Researcher: How does a binder grip a surface where acidic side chains lie among exposed hydrophobic ones? It has to cover the greasy parts without leaving buried charges unpaired. This site belongs to an Htaa domain-containing protein from Actinomycetes, and the binder is a nanobody, numbered sequentially rather than by an antibody scheme.

The target is: MTDHEVTMTSGGIAQWGRALPLRGEMTTVTFEADLMTKLVLSGNAGPTFFRSVFIGMDEVDVDGSTPRGHGVVRLEDPRSGDLLLGHVDWFMVDGKDKGQFTFDDGTGRWKGVAGEIAVDLEFCAQDPEIPLNSGVPVKGLAFIEGTGRFTVRD

The starting binder is: EVQLQASGGGLVQAGGSLRLSCAASGRTFSIVLTAWFRQAPGKEREFVTAIGRKFGLTSYTDSVKGRFTISRDNAKNTVYLEMNSLKPEDTAVYYCATRVKPTDKSHREPDSYDYWGQGTQVTVSS

The two are predicted to dock like this:
Amino acid sequence: MTDHEVTMTSGGIAQWGRALPLRGEMTTVTFEADLMTKLVLSGNAGPTFFRSVFIGMDEVDVDGSTPRGHGVVRLEDPRSGDLLLGHVDWFMVDGKDKGQFTFDDGTGRWKGVAGEIAVDLEFCAQDPEIPLNSGVPVKGLAFIEGTGRFTVRD
Amino acid sequence: EVQLQASGGGLVQAGGSLRLSCAASGRTFSIVLTAWFRQAPGKEREFVTAIGRKFGLTSYTDSVKGRFTISRDNAKNTVYLEMNSLKPEDTAVYYCATRVKPTDKSHREPDSYDYWGQGTQVTVSS
Repeated sequence: MTDHEVTMTSGGIAQWGRALPLRGEMTTVTFEADLMTKLVLSGNAGPTFFRSVFIGMDEVDVDGSTPRGHGVVRLEDPRSGDLLLGHVDWFMVDGKDKGQFTFDDGTGRWKGVAGEIAVDLEFCAQDPEIPLNSGVPVKGLAFIEGTGRFTVRD
Repeated sequence: EVQLQASGGGLVQAGGSLRLSCAASGRTFSIVLTAWFRQAPGKEREFVTAIGRKFGLTSYTDSVKGRFTISRDNAKNTVYLEMNSLKPEDTAVYYCATRVKPTDKSHREPDSYDYWGQGTQVTVSS
């Protein structure tokens, strides 16, 4: 087992889909994202690239803040078919969208993986005039970057 | 800085309708949330409704649900409040307010807003 510092960069298409207003001031909304993800592990010869799918839910306040979100993530290396699996928690600090990834399952190279990555998220809506609760998905570009630590098999 | 101008108030009979406007100028791109509050004589300022910029979500106090509608025209930097089926209890000075960064404070609390317009009087007669 070898410990690595890791950097993560992800970019691509994300959307908020179905919105469900609940009691109080919050709306629950589904999200999904199809992102390219690059991981760079310290001491490795180069980056590993993945096709990535994120699916989950956010709680959203009327001002656009997202104090709580959770999803599952599936990263697939397109050359080997190896999978890196986990989840993400979304939250907000000082008006900025943050996330914590936890990777605890995988196949092939990633068998027995344990990893955590803290990230920043930016989102640019394609059409900012579409309300989240309109029944029309809110699509846009997402960019994620951050750092963390991985433990992988030798 | 953001400047807000509320308008559209007046005298109307019970059951009538009014449309209030909140026109924004200055650094309007920074606005993330616009709300209407109202204050009746001898009472504290209370939340009526709000609309968010990023997702267009809305919130209403229970007493106005189904009667009031908040909307936004981004080309004019203006937020509207359509008030229908007005009641004498809706009589108040109506204020618009904006928030220019997201926060974890409730959008129903007046002290969570950064900029306020002058009020516009709505009077509903029997």

Modeller: All structures and binding effects here are computed, not measured. At the start, the binder's F55 and L57 in CDR2 cover a hydrophobic patch formed by target W16, V60, V62 and L132. In CDR3, binder R99 and R108 form salt bridges with target D63 and E25, respectively.

Researcher: How does binding shift, if at all, with T103G in the binder?

Modeller: It is predicted to shift upward, making this design the incumbent, the best so far and the base for further substitutions. This CDR3 residue keeps its backbone hydrogen bond to target D63, so glycine may simply let the loop settle more comfortably.

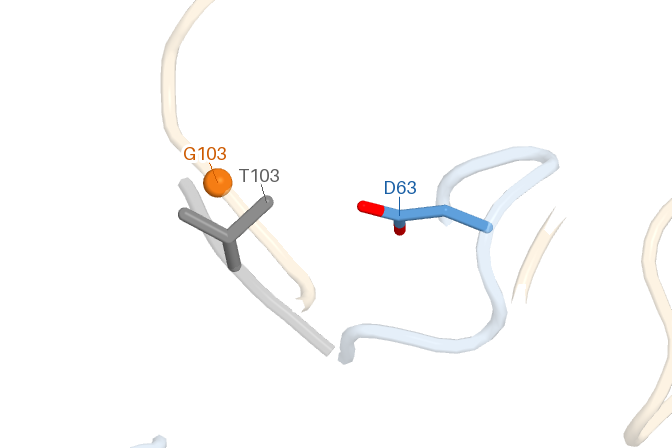
T103G is shown beside target D63, with the old side chain in gray, the new residue in orange and the target in blue. Here and below, any dashes link polar atoms that lie close in one sampled model; the discussion ignores those that don't recur across predictions.

Researcher: Is the effect of V32K+K54Y+L57H on affinity positive, negative or null?

Modeller: Strongly negative in the prediction, with no reliable binding pose. In the incumbent, binder K54 pairs with target D97, binder L57 lies against the hydrophobic patch, and binder V32 grazes target D63. Losing either the charge or the leucine could matter.

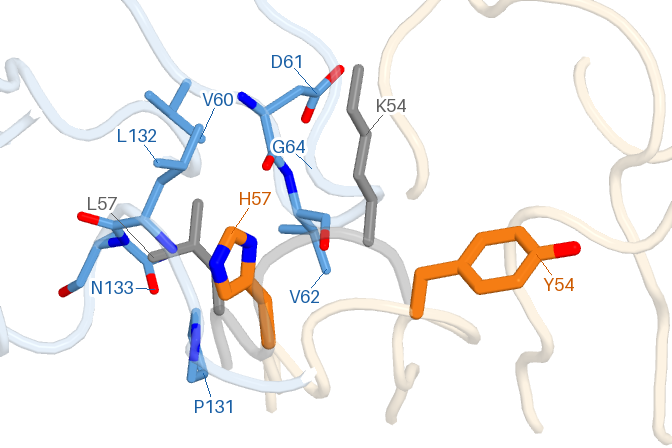
L57H and K54Y are shown with target V60, V62, G64 and L132.

Researcher: Does A50W+K54R+G103L bind more tightly than the incumbent?

Modeller: No, predicted binding is far weaker, and no convincing complex emerges. Arginine retains the charge that pairs with target D97, so added bulk near target V62 or D63 may be responsible, though the substitutions cannot be separated.

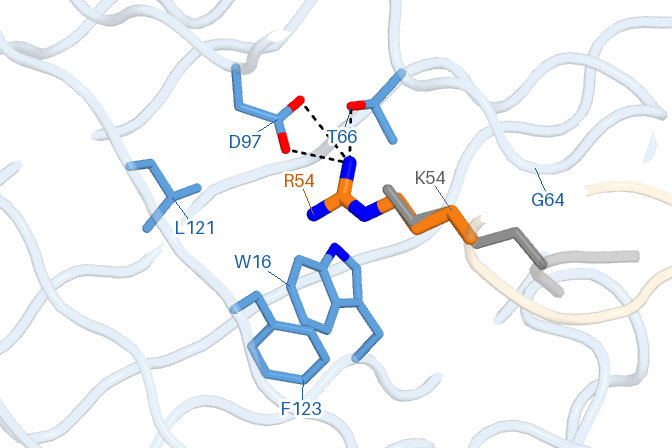
K54R is shown with target W16, G64 and D97.

Researcher: Can G103I be regarded as beneficial?

Modeller: No, it is predicted to be detrimental. The pose becomes uncertain, and with it the backbone bond to target D63. Since glycine also outperforms threonine, this position probably favors smallness or backbone freedom.

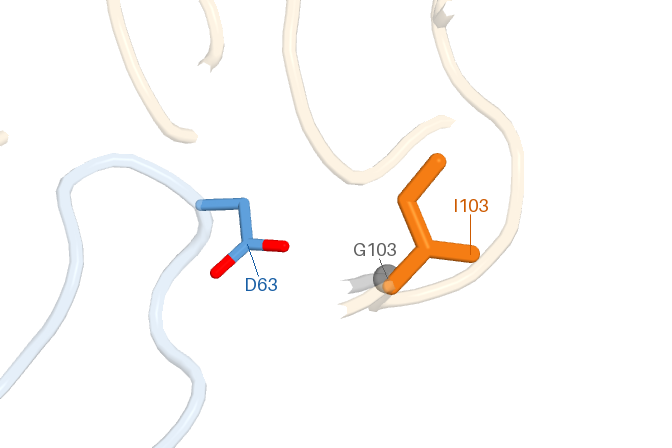
G103I is shown beside target D63.

Researcher: Is E109S likely to gain or lose affinity?

Modeller: Likely neither; predicted affinity holds. Neither side chain at this CDR3 position makes a lasting target contact, and the incumbent keeps its glutamate.

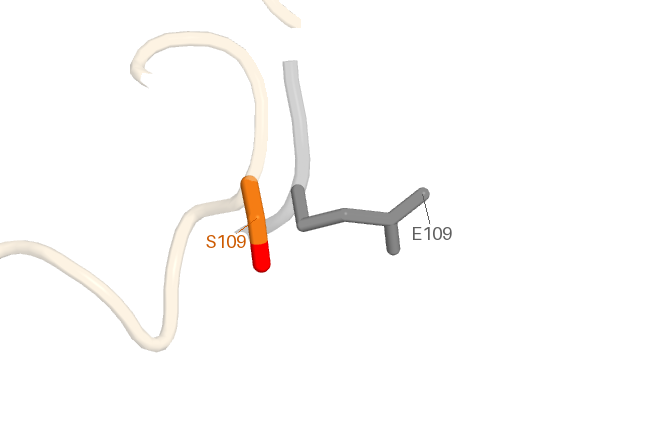
E109S is shown with no target residue near enough to draw.

Researcher: How does binding shift with F55Y+K101R+P102Y?

Modeller: Sharply upward in the prediction, and this becomes the incumbent. Binder P102 only brushes target D63 and S65, whereas tyrosine rests against both and reaches target M92 and G95. Binder Y55 keeps phenylalanine's contacts, including a backbone hydrogen bond with target L132, and position 101 remains without a steady partner. The new CDR3 packing plausibly explains the gain, although it is not isolated here. Two hydrogen bonds disappear, from binder N74 to target E129 and from binder G103 to target D63.

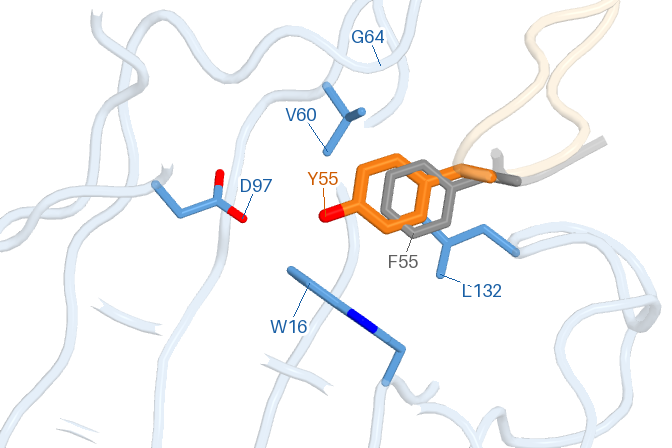
F55Y is shown with target W16, V60, G64 and L132.

Researcher: What is the effect of R53K+G56M+H107N on affinity?

Modeller: Positive, as computed, so all three carry forward. Binder G56 scarcely reaches the target, while methionine lies against target E129 and P131. Binder N107 keeps histidine's packing but hydrogen-bonds to target D61 instead of E25. Position 53 has no steady contact either way. Elsewhere, binder K54 gains contact with target G64, and binder R72 loses its bond to the backbone of target P128. No single substitution can take the credit.

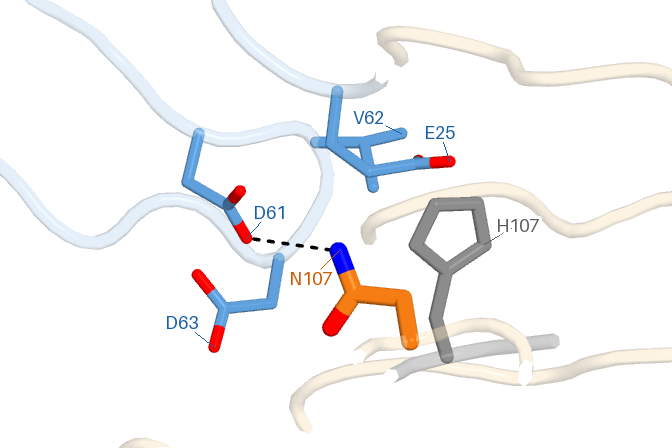
H107N is shown with target E25, D61 and V62.

Researcher: Does A50F+K54T+N107Y bind more tightly than the incumbent?

Modeller: No, binding is expected to be much weaker, with no dependable pose. Threonine cannot keep the salt bridge to target D97, tyrosine replaces the amide bonded to target D61, and phenylalanine adds bulk near target V62. Any of these might contribute.

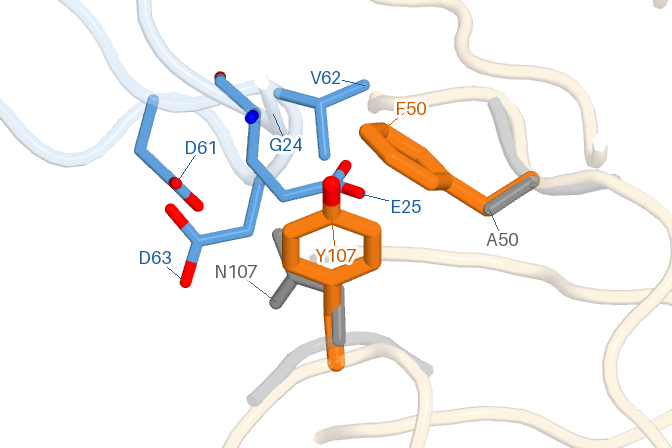
N107Y and A50F are overlaid on the earlier pose near target E25, D61 and V62.

Researcher: Is G52A beneficial for engaging the target?

Modeller: No, it is predicted to be highly detrimental. The glycine just touches target V62, while alanine presses on target D63. New contacts appear, including a hydrogen bond from binder Y55 to target D97, but that tyrosine loses target V60, binder L33 loses target V62, and binder K54 loses target G64. One methyl group seems enough to disturb the fit of CDR2.

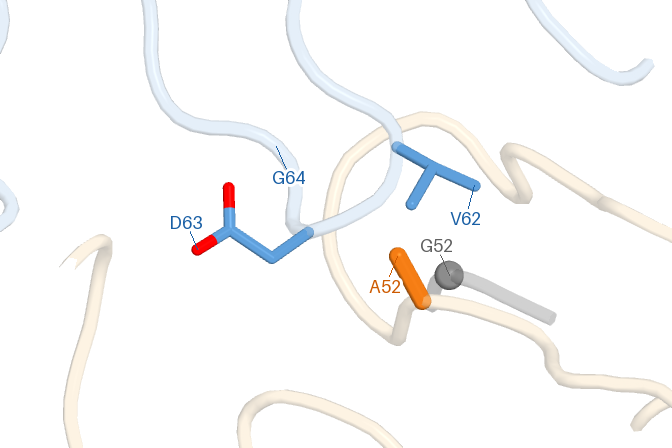
G52A is shown with target V62, D63 and G64.

Researcher: Assess whether V32I+Y55H+R108M is likely to gain or lose affinity.

Modeller: It is expected to lose a great deal, and its placement is unresolved. Histidine offers the hydrophobic patch a smaller, more polar ring, and methionine cannot form the salt bridge to target E25. Binder V32 has only a glancing contact, but its substitution cannot be ruled out.

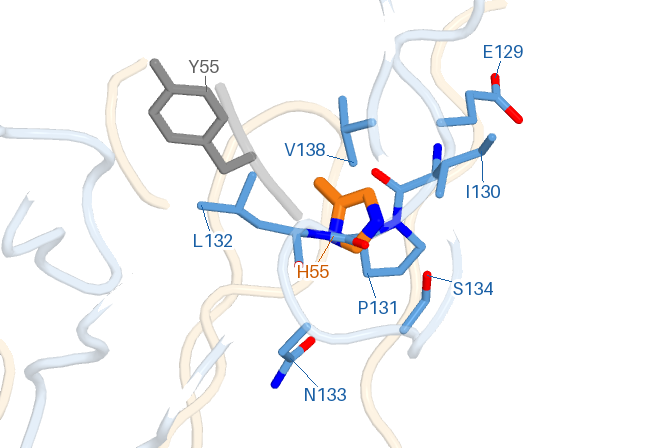
Y55H is overlaid on the earlier pose near target P131, L132 and N133.

Researcher: Does binding shift with S59G?

Modeller: It shifts steeply downward in the prediction, leaving no trustworthy pose. Binder S59 hydrogen-bonds to target E25. Glycine removes that hydroxyl and may also loosen the end of CDR2.

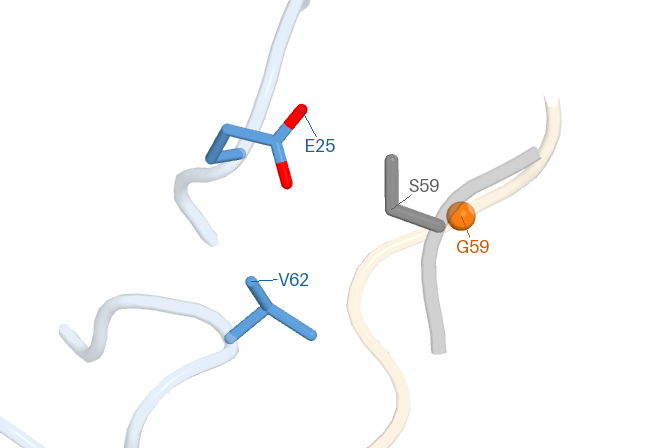
S59G is overlaid on the earlier pose near target E25 and V62.

Researcher: Is the effect of Y102H positive, negative or null?

Modeller: Negative for predicted affinity. Histidine adds a hydrogen bond to target D63 but gives up target G64 and G95, and binder K54 also loses target G64. Tyrosine's broader coverage appears to be worth more than the added bond.

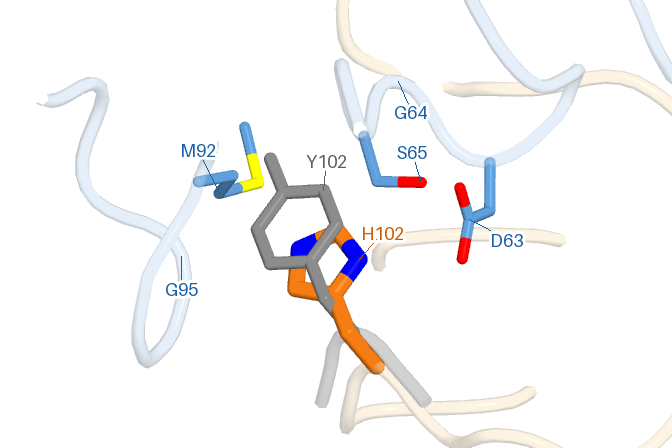
Y102H is shown with target D63, G64, S65, M92 and G95.

Researcher: Does Y55N+Y102H+N107W bind more tightly than the incumbent?

Modeller: No, modelled binding is far weaker, without a credible pose. Y102H is already unfavorable alone. Removing the ring from the hydrophobic patch and putting tryptophan beside target D61 may each add to the cost.

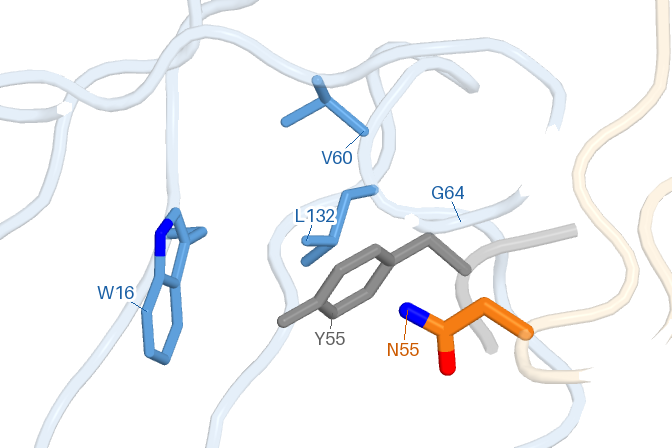
Y55N is shown with target W16, V60, G64 and L132.

Researcher: Can L57R be considered beneficial?

Modeller: No, it is predicted to be very harmful, and the binder finds no clear placement. Leucine contacts target V60, V62, L132 and N133. Despite the acids nearby, this largely nonpolar spot probably accommodates a long, charged side chain poorly.

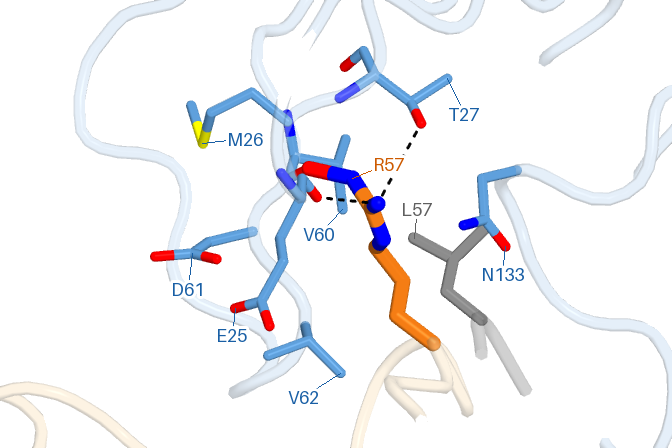
L57R is shown with target E25, V60, V62 and N133.

Researcher: Would V32I+L33Y+L57V gain or lose affinity?

Modeller: It is expected to lose heavily, with no pose firm enough to interpret. Tyrosine may crowd target V62 and D63, where binder L33 sits, and valine may fall short of the hydrophobic patch. The contribution of V32I is unknown.

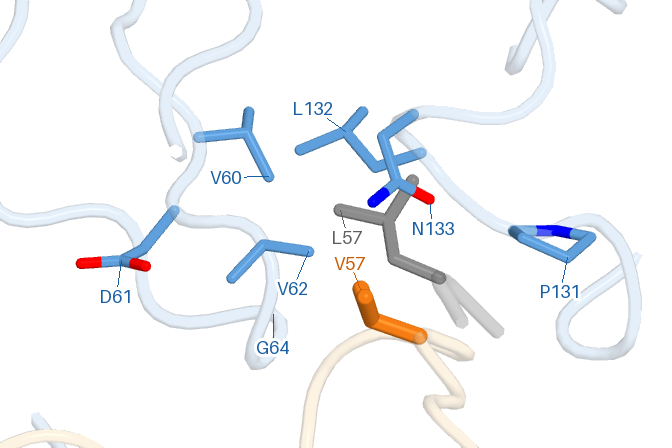
L57V is shown with target V60, V62, L132 and N133.

Researcher: How does binding shift, if at all, with Y55E?

Modeller: Far downward, as computed, and no well-defined complex remains. Tyrosine covers target W16, V60, G64 and L132. Glutamate removes the ring and brings a negative charge to a hydrophobic patch bordered by acids, probably a double penalty.

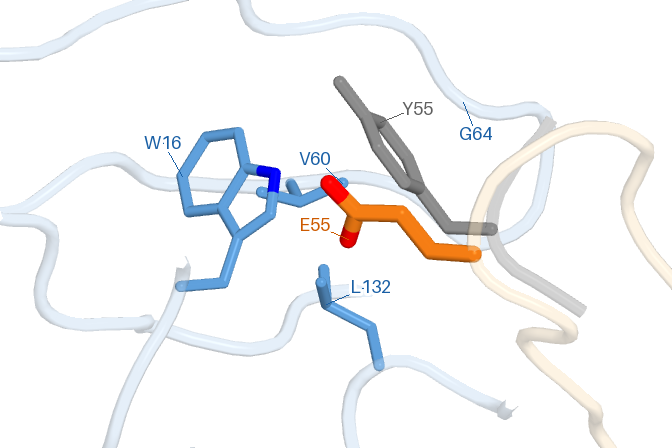
Y55E is overlaid on the earlier pose near target W16, V60, G64 and L132.

Researcher: Which design is best overall?

Modeller: The incumbent carrying R53K+F55Y+G56M+K101R+P102Y+T103G+H107N. It is predicted to bind far better than the start, with a confidently modelled interface.

Its sequence is: EVQLQASGGGLVQAGGSLRLSCAASGRTFSIVLTAWFRQAPGKEREFVTAIGKKYMLTSYTDSVKGRFTISRDNAKNTVYLEMNSLKPEDTAVYYCATRVRYGDKSNREPDSYDYWGQGTQVTVSS

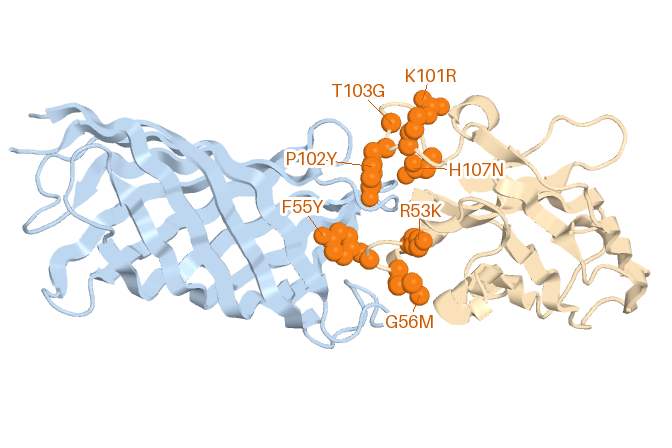
The final complex is shown with the target in pale blue, the binder in pale orange and the side chains that differ from the start as orange spheres.

Researcher: What does this target want from a binder?

Modeller: The predictions favor a hydrophobic center with polar partners around it. On the binder, that means tyrosine or phenylalanine at 55 and leucine at 57 over the hydrophobic patch, L33 against target V62 and D63, and tyrosine at 102 reaching target M92 and G95. Binder M56 adds packing against target E129 and P131, though its individual benefit is unresolved.

Around that center, binder K54, R99 and R108 supply positive charges for target D97, D63 and E25, respectively. Compact polar residues, binder S59 and N107, hydrogen-bond to target E25 and D61. Of these polar partners, only the serine is supported by a substitution made alone.

The predictions also favor glycine at binder positions 52 and 103. They argue against adding bulk there, placing charge at 55 or 57, removing the hydroxyl at 59, or shrinking the ring at 102, even in exchange for a hydrogen bond.